# An antibody Fv against a Pedobacter SRPBCC family protein

The target was an SRPBCC family protein from an unclassified Pedobacter, possibly a single domain of it.

Target sequence: MKTVESIKRTLTLNAPKEKVWEVLTKDEYTREWYKEFSEGSHAKSDWREGSKITFQDLSGQGIIGVITVLQPHEHLEFRYNGILNKGVEDFESEEAVAVKGFKELYLIKETDGVCTLKIESDMNEEYVQMMEEAWDRALKVLKTLAEG

Starting Fv, numbered sequentially along each chain: VH: EVKLHQSGAELVNPGASVKISCKAPGYPFPFDNIEWVKQRPGHGLEWIGEIIPFSGRTNYNEKFKDKATFTADTSSNTAYMQLSSLTSDDSAVYYCAKQGQLYWGQGTTVTVSS VL: DIELTQSPSSMYASLGERVTITCKASQDVNGWLNWFQQKPGKSPKTLIYHATNLFDGVPSRFSGSGSGQDYSLIISSLEFEDMGIYYCLQIYSDTPTFGGGTKLELK

In silico complex, binder last:
Amino acid sequence: MKTVESIKRTLTLNAPKEKVWEVLTKDEYTREWYKEFSEGSHAKSDWREGSKITFQDLSGQGIIGVITVLQPHEHLEFRYNGILNKGVEDFESEEAVAVKGFKELYLIKETDGVCTLKIESDMNEEYVQMMEEAWDRALKVLKTLAEG
Amino acid sequence: EVKLHQSGAELVNPGASVKISCKAPGYPFPFDNIEWVKQRPGHGLEWIGEIIPFSGRTNYNEKFKDKATFTADTSSNTAYMQLSSLTSDDSAVYYCAKQGQLYWGQGTTVTVSS
Amino acid sequence: DIELTQSPSSMYASLGERVTITCKASQDVNGWLNWFQQKPGKSPKTLIYHATNLFDGVPSRFSGSGSGQDYSLIISSLEFEDMGIYYCLQIYSDTPTFGGGTKLELK
């Protein structure tokens, strides 16, 4: 039986919330920290609440979701419902079902030019250690991008 | 940099079995896979198949369906290929790979003696 | 299975030359065509993925082009370290397949 856990991280970023939002949503920034999860990872979306979002890597593998919350400079949230294999959508395989309903969220709060960024990301228990290590690497890059 | 590390070379008798390991950093998604490829002179490169460690789902090239068996241990990030009923035709270098063969292991030479 | 036909099977080229290696697929592979290099006794090294994208750490003198059934690997100015065997690989179908290889030797 597979158990779902939520990975949680909190960062202090010496940057305005507008910059933090750009680092979370603009392709030129996201590609730099997404690569810590998988090489060549990039997002495709029109970036509207309720719209589809896909994340795809160099091999053509990816994950599909919906943007469930998009509140600029404050709250970004995705909910996953499937996977991609070389651009082909898959909502029904065991692997696709395993990510169905997974949440990934980002909450930004700013006080005097300093942001607190809270991140929650659902993951199957057996991948949690691996994913935590990937997040820790990615968040170092994210912090550098935001503060620079 | 992604590194795949395979077990060492094997010298085996005809009719025996051999199990090759491939330790790779996992990607944190249930669709992550490990693929296996055979290379020998005169026969080029042949895709043997793949395993998705999360589910244990396998996909075998029909040519290797009765030769190769894949298993995986996600707790150790290790995939295995067992080759059975070895013949001289099974003497080759075997590679593990991932992400559509973007990343390759160092290879494991299997030599089937007569 | 999708058959990949590489041309030429071998070639000689001089340092600084532009080298073109082609790969023809028996059916449309929708750009899911990779190129890799292998030197004697070494594991393969990826050069180009998804027809045109340069893999990280690969020198910019390498490039890929093509679509549908017809793909090319181009080395704009050959260097000594580029000697080896070049393969194309399609990952479009459920059974990935490899080209026969192109051996590149210094003239």
């Amino acid at each position: 039986m597979k158990t779902v856990e939520s990975i949680k991280r909190t960062l202090t970023l010496n940057a305005p919330k507008e910059k933090v939002w750009e680092v979370l949503t603009k392709d030129e920034y996201t590609r730099e920290w997404y690569k810590e999860f998988s090489e060549g990872s990039h997002a495709k979306s029109d970036w509207r609440e309720g719209s589809k979002i896909t994340f795809q890597d160099l091999s053509g593998q990816g994950i599909i979701g919906v943007i469930t919350v998009l509140q600029p400079h404050e709250h970004l949230e995705f909910r996953y419902n499937g996977i991609l294999n070389k651009g082909v959508e898959d909502f029904e395989s065991e692997e696709a079902v395993a990510v169905k309903g997974f949440k990934e969220l980002y909450l930004i709060k700013e006080t005097d030019g300093v942001c607190t960024l809270k991140i929650e990301s659902d993951m199957n228990e057996e991948y949690v250690q691996m994913m935590e290590e990937a997040w820790d690497r990615a968040l170092k890059v994210l912090k550098t991008l935001a503060e620079g | 940099e992604v590194k795949l590390h395979q077990s060492g070379a094997e010298l085996v008798n005809p009719g025996a079995s051999v199990k090759i390991s491939c330790k790779a950093p996992g990607y944190p998604f249930p669709f992550d896979n490990i693929e296996w490829v055979k290379q020998r002179p005169g026969h080029g490169l042949e895709w043997i198949g793949e395993i998705i460690p999360f589910s244990g789902r396998t996909n075998y090239n029909e040519k290797f369906k009765d030769k190769a068996t894949f298993t995986a241990d996600t707790s150790s990030n290790t995939a295995y290929m067992q080759l059975s009923s070895l013949t001289s035709d099974d003497s080759a270098v075997y590679y593990c790979a991932k992400q559509g063969q973007l990343y390759w292991g160092q290879g494991t030479t299997v030599t089937v003696s007569s | 299975d999708i058959e990949l036909t590489q041309s030429p099977s071998s070639m000689y080229a001089s340092l600084g030359e532009r080298v073109t290696i082609t790969c023809k697929a028996s059916q449309d592979v929708n750009g899911w065509l990779n190129w890799f290099q292998q030197k004697p006794g070494k594991s393969p090294k990826t050069l180009i993925y998804h027809a045109t994208n340069l893999f990280d750490g690969v020198p910019s003198r390498f490039s890929g082009s093509g679509s549908g059934q017809d793909y090319s690997l181009i080395i704009s100015s050959l260097e000594f370290e580029d000697m080896g065997i070049y393969y194309c690989l399609q990952i479009y179908s459920d059974t990935p397949t490899f080209g026969g290889g192109t051996k590149l030797e210094l003239k």

All structures and binding changes described here were computational predictions, and none was measured at the bench.

## The heavy-chain loops

The first mutant carried heavy-chain P28->Y in CDR-H1, where the proline packed against M131 in a target helix. The substitution was computed to be unfavorable, and the starting design remained the template. No reliable binding pose emerged, so the tyrosine's contacts could not be read. A large aromatic ring may have been a poor replacement for a compact residue that also restrains the loop backbone.

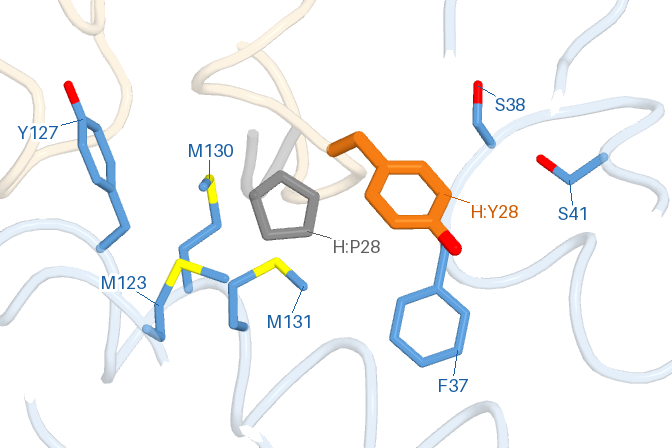
Heavy-chain P28->Y near target F37, Y127, M130 and M131, with the old side chain in gray, the new one in orange and target residues in blue. In every panel, a dashed line is a polar contact in that particular model; the text counts only contacts that most of the models share.

Heavy-chain F54->S changed a CDR-H2 residue that lay against target K2, A98, N124, E126 and Y127 and made a backbone hydrogen bond to Y127. The computed effect was unfavorable, and the complex could not be modelled with confidence. Serine can offer the same backbone groups, so the likely cost was the broad nonpolar surface of the ring.

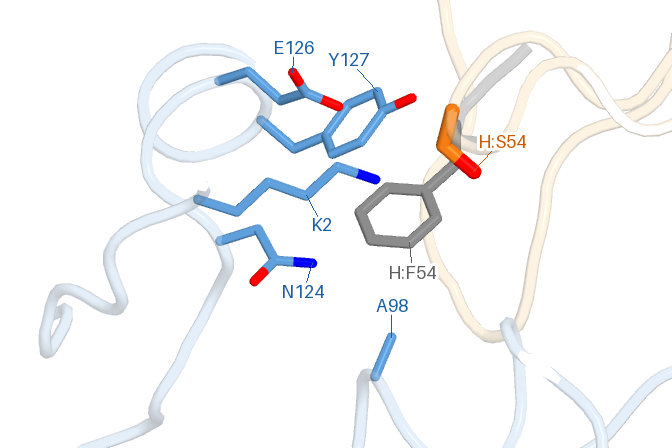
Heavy-chain F54->S with target K2, A98, N124, E126 and Y127.

In CDR-H3, heavy-chain Y103->W enlarged a residue that only grazed target E39. This was computed to be strongly unfavorable and left no dependable pose. So slight a contact does not explain the result, although the bulkier indole might have disturbed the base of the loop.

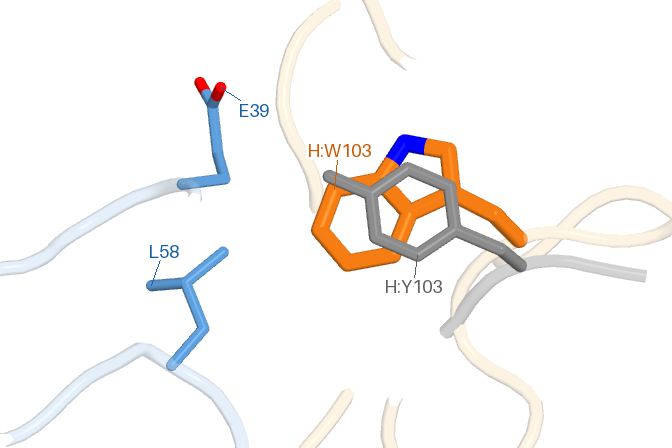
Heavy-chain Y103->W beside target E39 and L58.

Heavy-chain I52->L altered the CDR-H2 side chain resting on target E95, a helix residue also engaged by heavy-chain S55 and R57. The prediction was unfavorable, with the pose left uncertain. Leucine matches isoleucine in size and hydrophobicity but branches farther from the backbone, which suggests that exact shape mattered here.

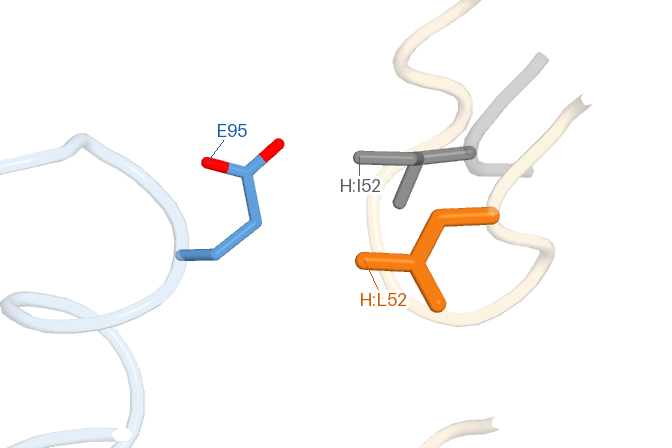
Heavy-chain I52->L next to target E95.

Heavy-chain L102->E placed a charge in CDR-H3, where the leucine packed against L58 in a target loop. It was computed to be highly unfavorable, and no trustworthy pose was found. Light-chain Y49 and F55 also gathered around target L58 in the template, so glutamate would probably have had to shed water to enter a nonpolar cluster, with little gained in return.

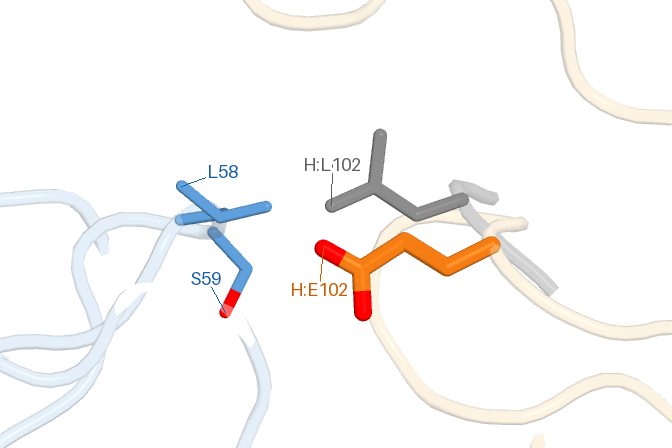
Heavy-chain L102->E with target L58 and S59.

## CDR-L1 and CDR-H1

Light-chain W32->Y replaced a CDR-L1 tryptophan that lay across target S59, G60 and K86. The substitution was computed to be favorable, and this mutant became the template.

The tyrosine itself only brushed K86, but the Fv shifted on the target. Heavy-chain Y27 gained packing with target M131, heavy-chain P28 reached target Y127, and heavy-chain F31 formed a backbone hydrogen bond to target Q61, while heavy-chain Q99 lost its hydrogen bond to target S38. The smaller ring may have allowed CDR-H1 to settle more closely, so that the benefit appeared away from the substitution itself.

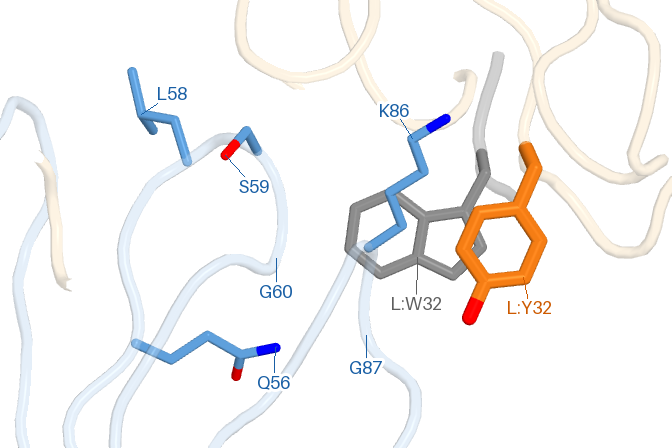
Light-chain W32->Y among target L58, S59, G60 and K86.

Heavy-chain P28->F was made on this template, in which the proline touched target Y127 and M130. It came out as unfavorable in the computation. The phenylalanine packed against target F37 and M131 instead, while heavy-chain Y27, P30 and F31 lost their respective contacts with target M131, G62 and Y127. A ring suited the chemistry of this hydrophobic patch, but it apparently displaced its neighbors. Together with the tyrosine mutant, this argued against aromatic bulk at position 28.

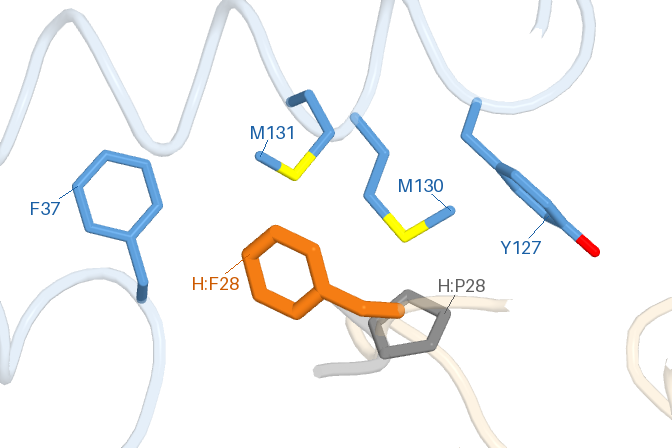
Heavy-chain P28->F with target F37, Y127, M130 and M131.

Heavy-chain D32->E lengthened a CDR-H1 side chain that had no consistent contact with the target. The change was computed to be unfavorable. The longer side chain brought its carboxylate close to target D57, and the like charges probably repelled. Heavy-chain Q99 recovered its hydrogen bond to target S38 and heavy-chain P28 met target F37, but heavy-chain Y27 and P28 lost their packing on target Y127, M130 and M131.

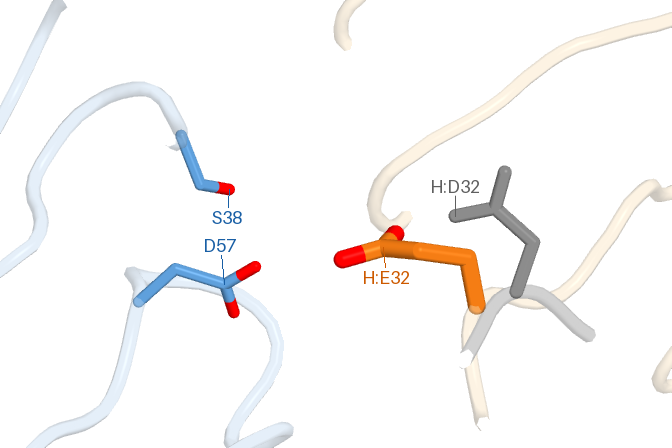
Heavy-chain D32->E near target S38 and D57.

## The margins of the interface and CDR-H2

Heavy-chain E35->T shortened and neutralized a CDR-H1 residue that made only glancing contact with target K86. The computed outcome was strongly unfavorable, with no well-defined pose. The glutamate may have attracted the lysine or supported the surrounding antibody loops, but the contacts did not establish either role.

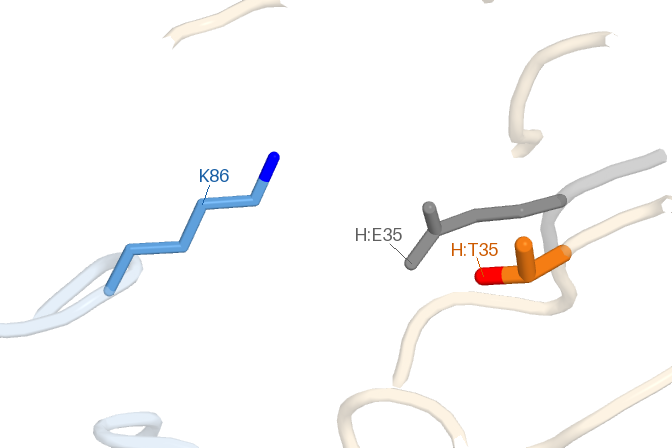
Heavy-chain E35->T with target K86.

Light-chain N53->K added a positive charge in CDR-L2, at a position with no lasting target contact. This was computed to be very unfavorable, and the model gave no convincing placement of the Fv. The contacts offered no explanation. Lying outside the contact surface evidently did not make a position safe to change.

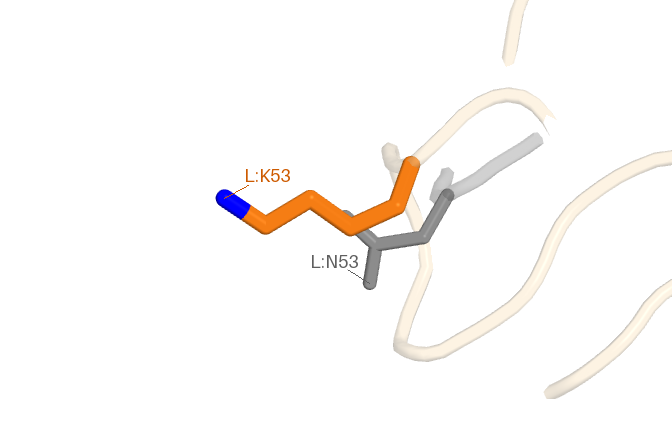
Light-chain N53->K, with no target residue near enough to be drawn.

Heavy-chain I52->H returned to the isoleucine that packed on target E95. Histidine was computed to be strongly unfavorable, and no reliable complex resulted. Although an imidazole can hydrogen-bond to glutamate, its flat, polar ring probably fitted poorly in the space that isoleucine had filled.

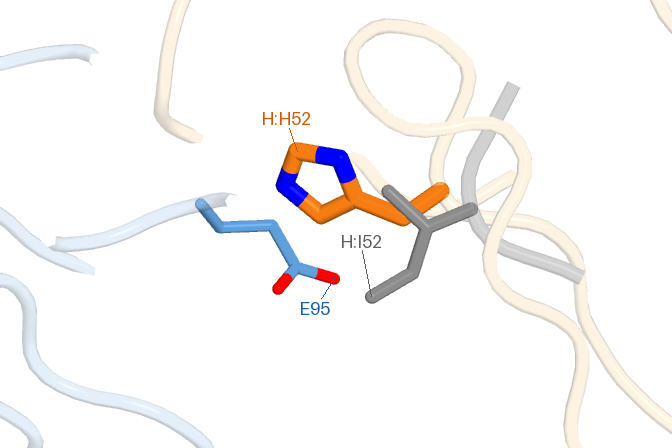
Heavy-chain I52->H beside target E95.

Nearby, heavy-chain S55->G removed a side chain from a residue that both touched target E95 and hydrogen-bonded to it. The effect was predicted to be highly unfavorable, and the pose became uncertain. Losing the hydroxyl probably deprived the carboxylate of a partner, and glycine may also have loosened the CDR-H2 turn.

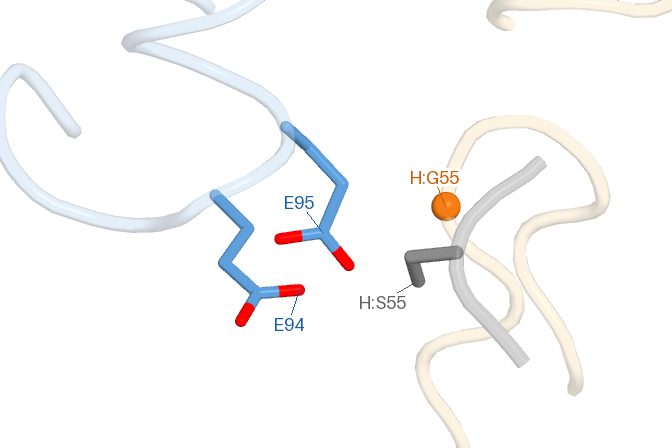
Heavy-chain S55->G with target E94 and E95.

## CDR-H3 and CDR-H1

Heavy-chain G100->Y introduced a large side chain into CDR-H3, where the glycine had made no regular contact with the target. It was computed to be strongly favorable, and the mutant, which retained light-chain W32->Y, became the template.

The new tyrosine packed against target S59, Q61 and K86 and hydrogen-bonded to target N85. It probably filled vacant space, with a ring to cover these side chains and a hydroxyl suited to their polar surroundings. The pose also moved. Heavy-chain E1 formed a backbone hydrogen bond to target E39, and heavy-chain V2 packed against the same residue. Heavy-chain Y27 gave up target F37 and gained Y127, while heavy-chain P28 and P30 left target Y127 and G62, respectively.

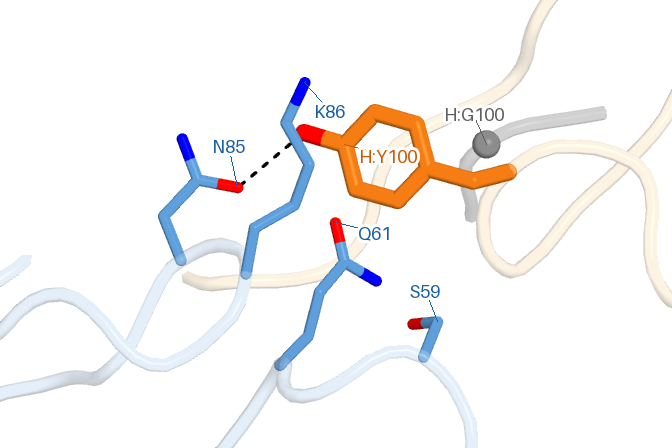
Heavy-chain G100->Y with target S59, Q61, N85 and K86.

Heavy-chain P30->I changed a CDR-H1 proline that now rested on target E95 and V99. The computation rated it strongly unfavorable. The isoleucine packed against target M123 and Y127, both of which heavy-chain Y27 lost. Some packing was gained elsewhere, but heavy-chain E1 lost its hydrogen bond to target E39, and heavy-chain D32 came close to the like-charged target D57. Proline had probably held the loop in a shape that placed its neighbors well.

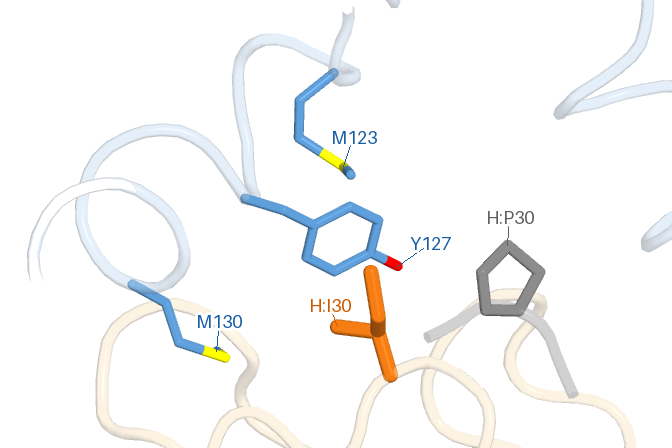
Heavy-chain P30->I with target M123, Y127 and M130, the old binder superimposed on the new pose.

Heavy-chain Y27->F removed the hydroxyl from a ring that packed against target M123, Y127 and M131. This was computed to be unfavorable. In the shifted pose, the phenylalanine made a backbone hydrogen bond to target Y127 in place of that packing. Heavy-chain P28 took over target Y127 and M131, but heavy-chain F29 lost target F37, and heavy-chain E1 and V2 lost target E39. The hydroxyl may have helped orient the ring, although the template showed no hydrogen bond from it to the target.

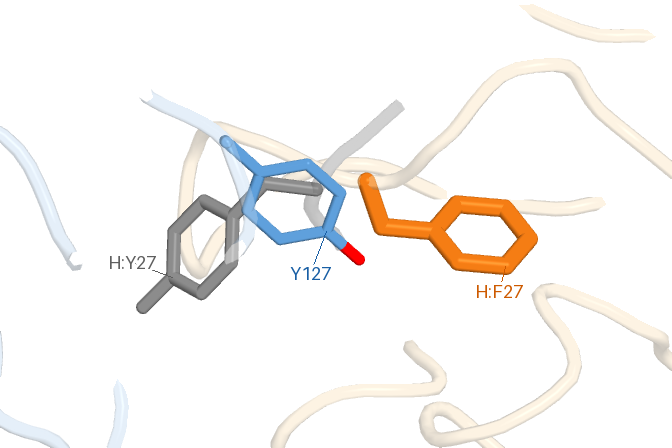
Heavy-chain Y27->F with target Y127, the old binder superimposed on the new pose.

## The contacts with target K86 and E95

Light-chain Y32->F also removed a hydroxyl, from a tyrosine that in the current template hydrogen-bonded to the backbone of target K86. The computed effect was strongly unfavorable. Phenylalanine kept only a faint contact with K86, and heavy-chain D32 again approached target D57. The hydroxyl probably anchored this side of the interface. Across the variants at this position, the predictions pointed to a ring smaller than tryptophan that could still donate a hydrogen bond.

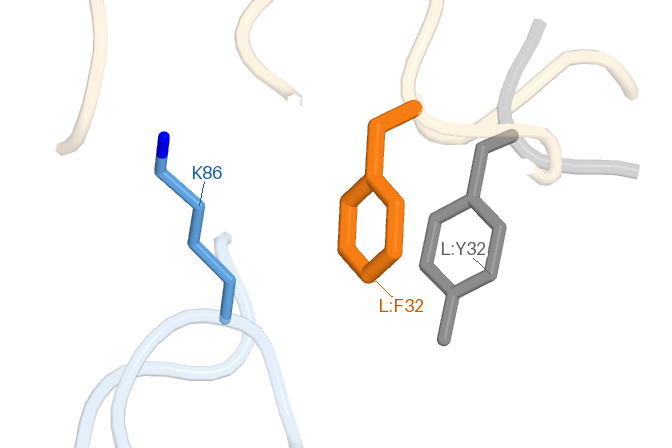
Light-chain Y32->F next to target K86.

Heavy-chain I52->T put a smaller, polar side chain in place of the isoleucine lying against target E95. It was computed to be highly unfavorable. Threonine still packed on E95, and heavy-chain P28 and Q99 gained contacts with target M131 and S38, but heavy-chain Y27 lost target M123, Y127 and M131. Threonine shares isoleucine's branching and leucine its bulk, yet neither of them, nor histidine, matched it. The position seemed to need size, shape and nonpolar character together, perhaps to support the neighboring CDR-H1 loop.

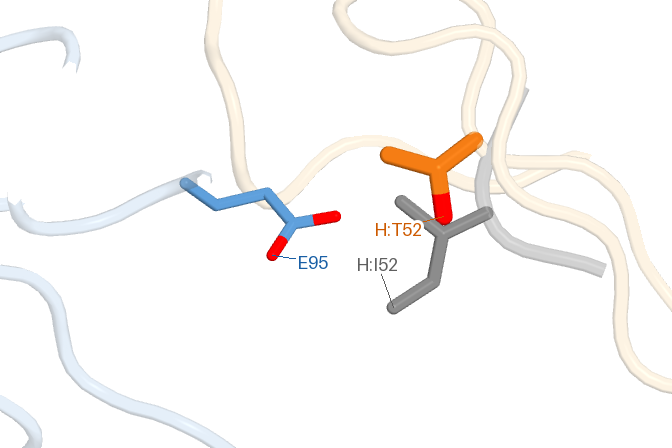
Heavy-chain I52->T against target E95.

## What the target wants from a binder

The best design overall carried light-chain W32->Y + heavy-chain G100->Y. It was computed to be much more favorable than the starting Fv and had a confidently predicted interface.

Its sequence: VH: EVKLHQSGAELVNPGASVKISCKAPGYPFPFDNIEWVKQRPGHGLEWIGEIIPFSGRTNYNEKFKDKATFTADTSSNTAYMQLSSLTSDDSAVYYCAKQYQLYWGQGTTVTVSS VL: DIELTQSPSSMYASLGERVTITCKASQDVNGYLNWFQQKPGKSPKTLIYHATNLFDGVPSRFSGSGSGQDYSLIISSLEFEDMGIYYCLQIYSDTPTFGGGTKLELK

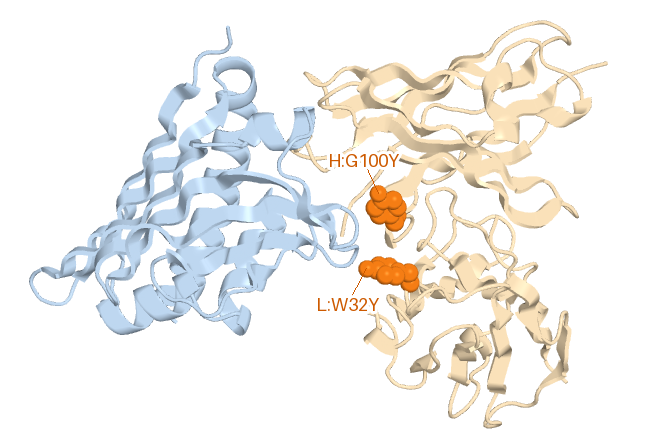
The whole final complex, with the target in pale blue, the binder in pale orange and the side chains that differ from the start as orange spheres.

Around target N85 and K86, the predictions favored rings that could also hydrogen-bond. Tyrosine served at heavy-chain 100, where it covered target S59, Q61 and K86 and bonded to N85, and at light-chain 32, where it reached the K86 backbone. Target L58 called for nonpolar company from heavy-chain L102, with light-chain Y49 and F55 alongside, though those light-chain residues were never varied.

Against target M123, Y127, M130 and M131, the models preferred tyrosine at heavy-chain 27 and proline at 28, with the proline at 30 probably shaping the loop. Heavy-chain 54 was better as a broad aromatic residue over target A98 and Y127. Target E95 was best met by isoleucine at heavy-chain 52 and a small hydrogen-bond donor at 55, beside an untested salt bridge from heavy-chain R57.

The predictions disfavored an acidic side chain facing target L58 or reaching toward target D57, aromatic bulk at heavy-chain 28, and removal of the hydroxyls at heavy-chain 27 and 55 or light-chain 32. They also favored keeping heavy-chain E35 and Y103 and light-chain N53, where substitutions were computed to be very costly despite little or no direct contact with the target.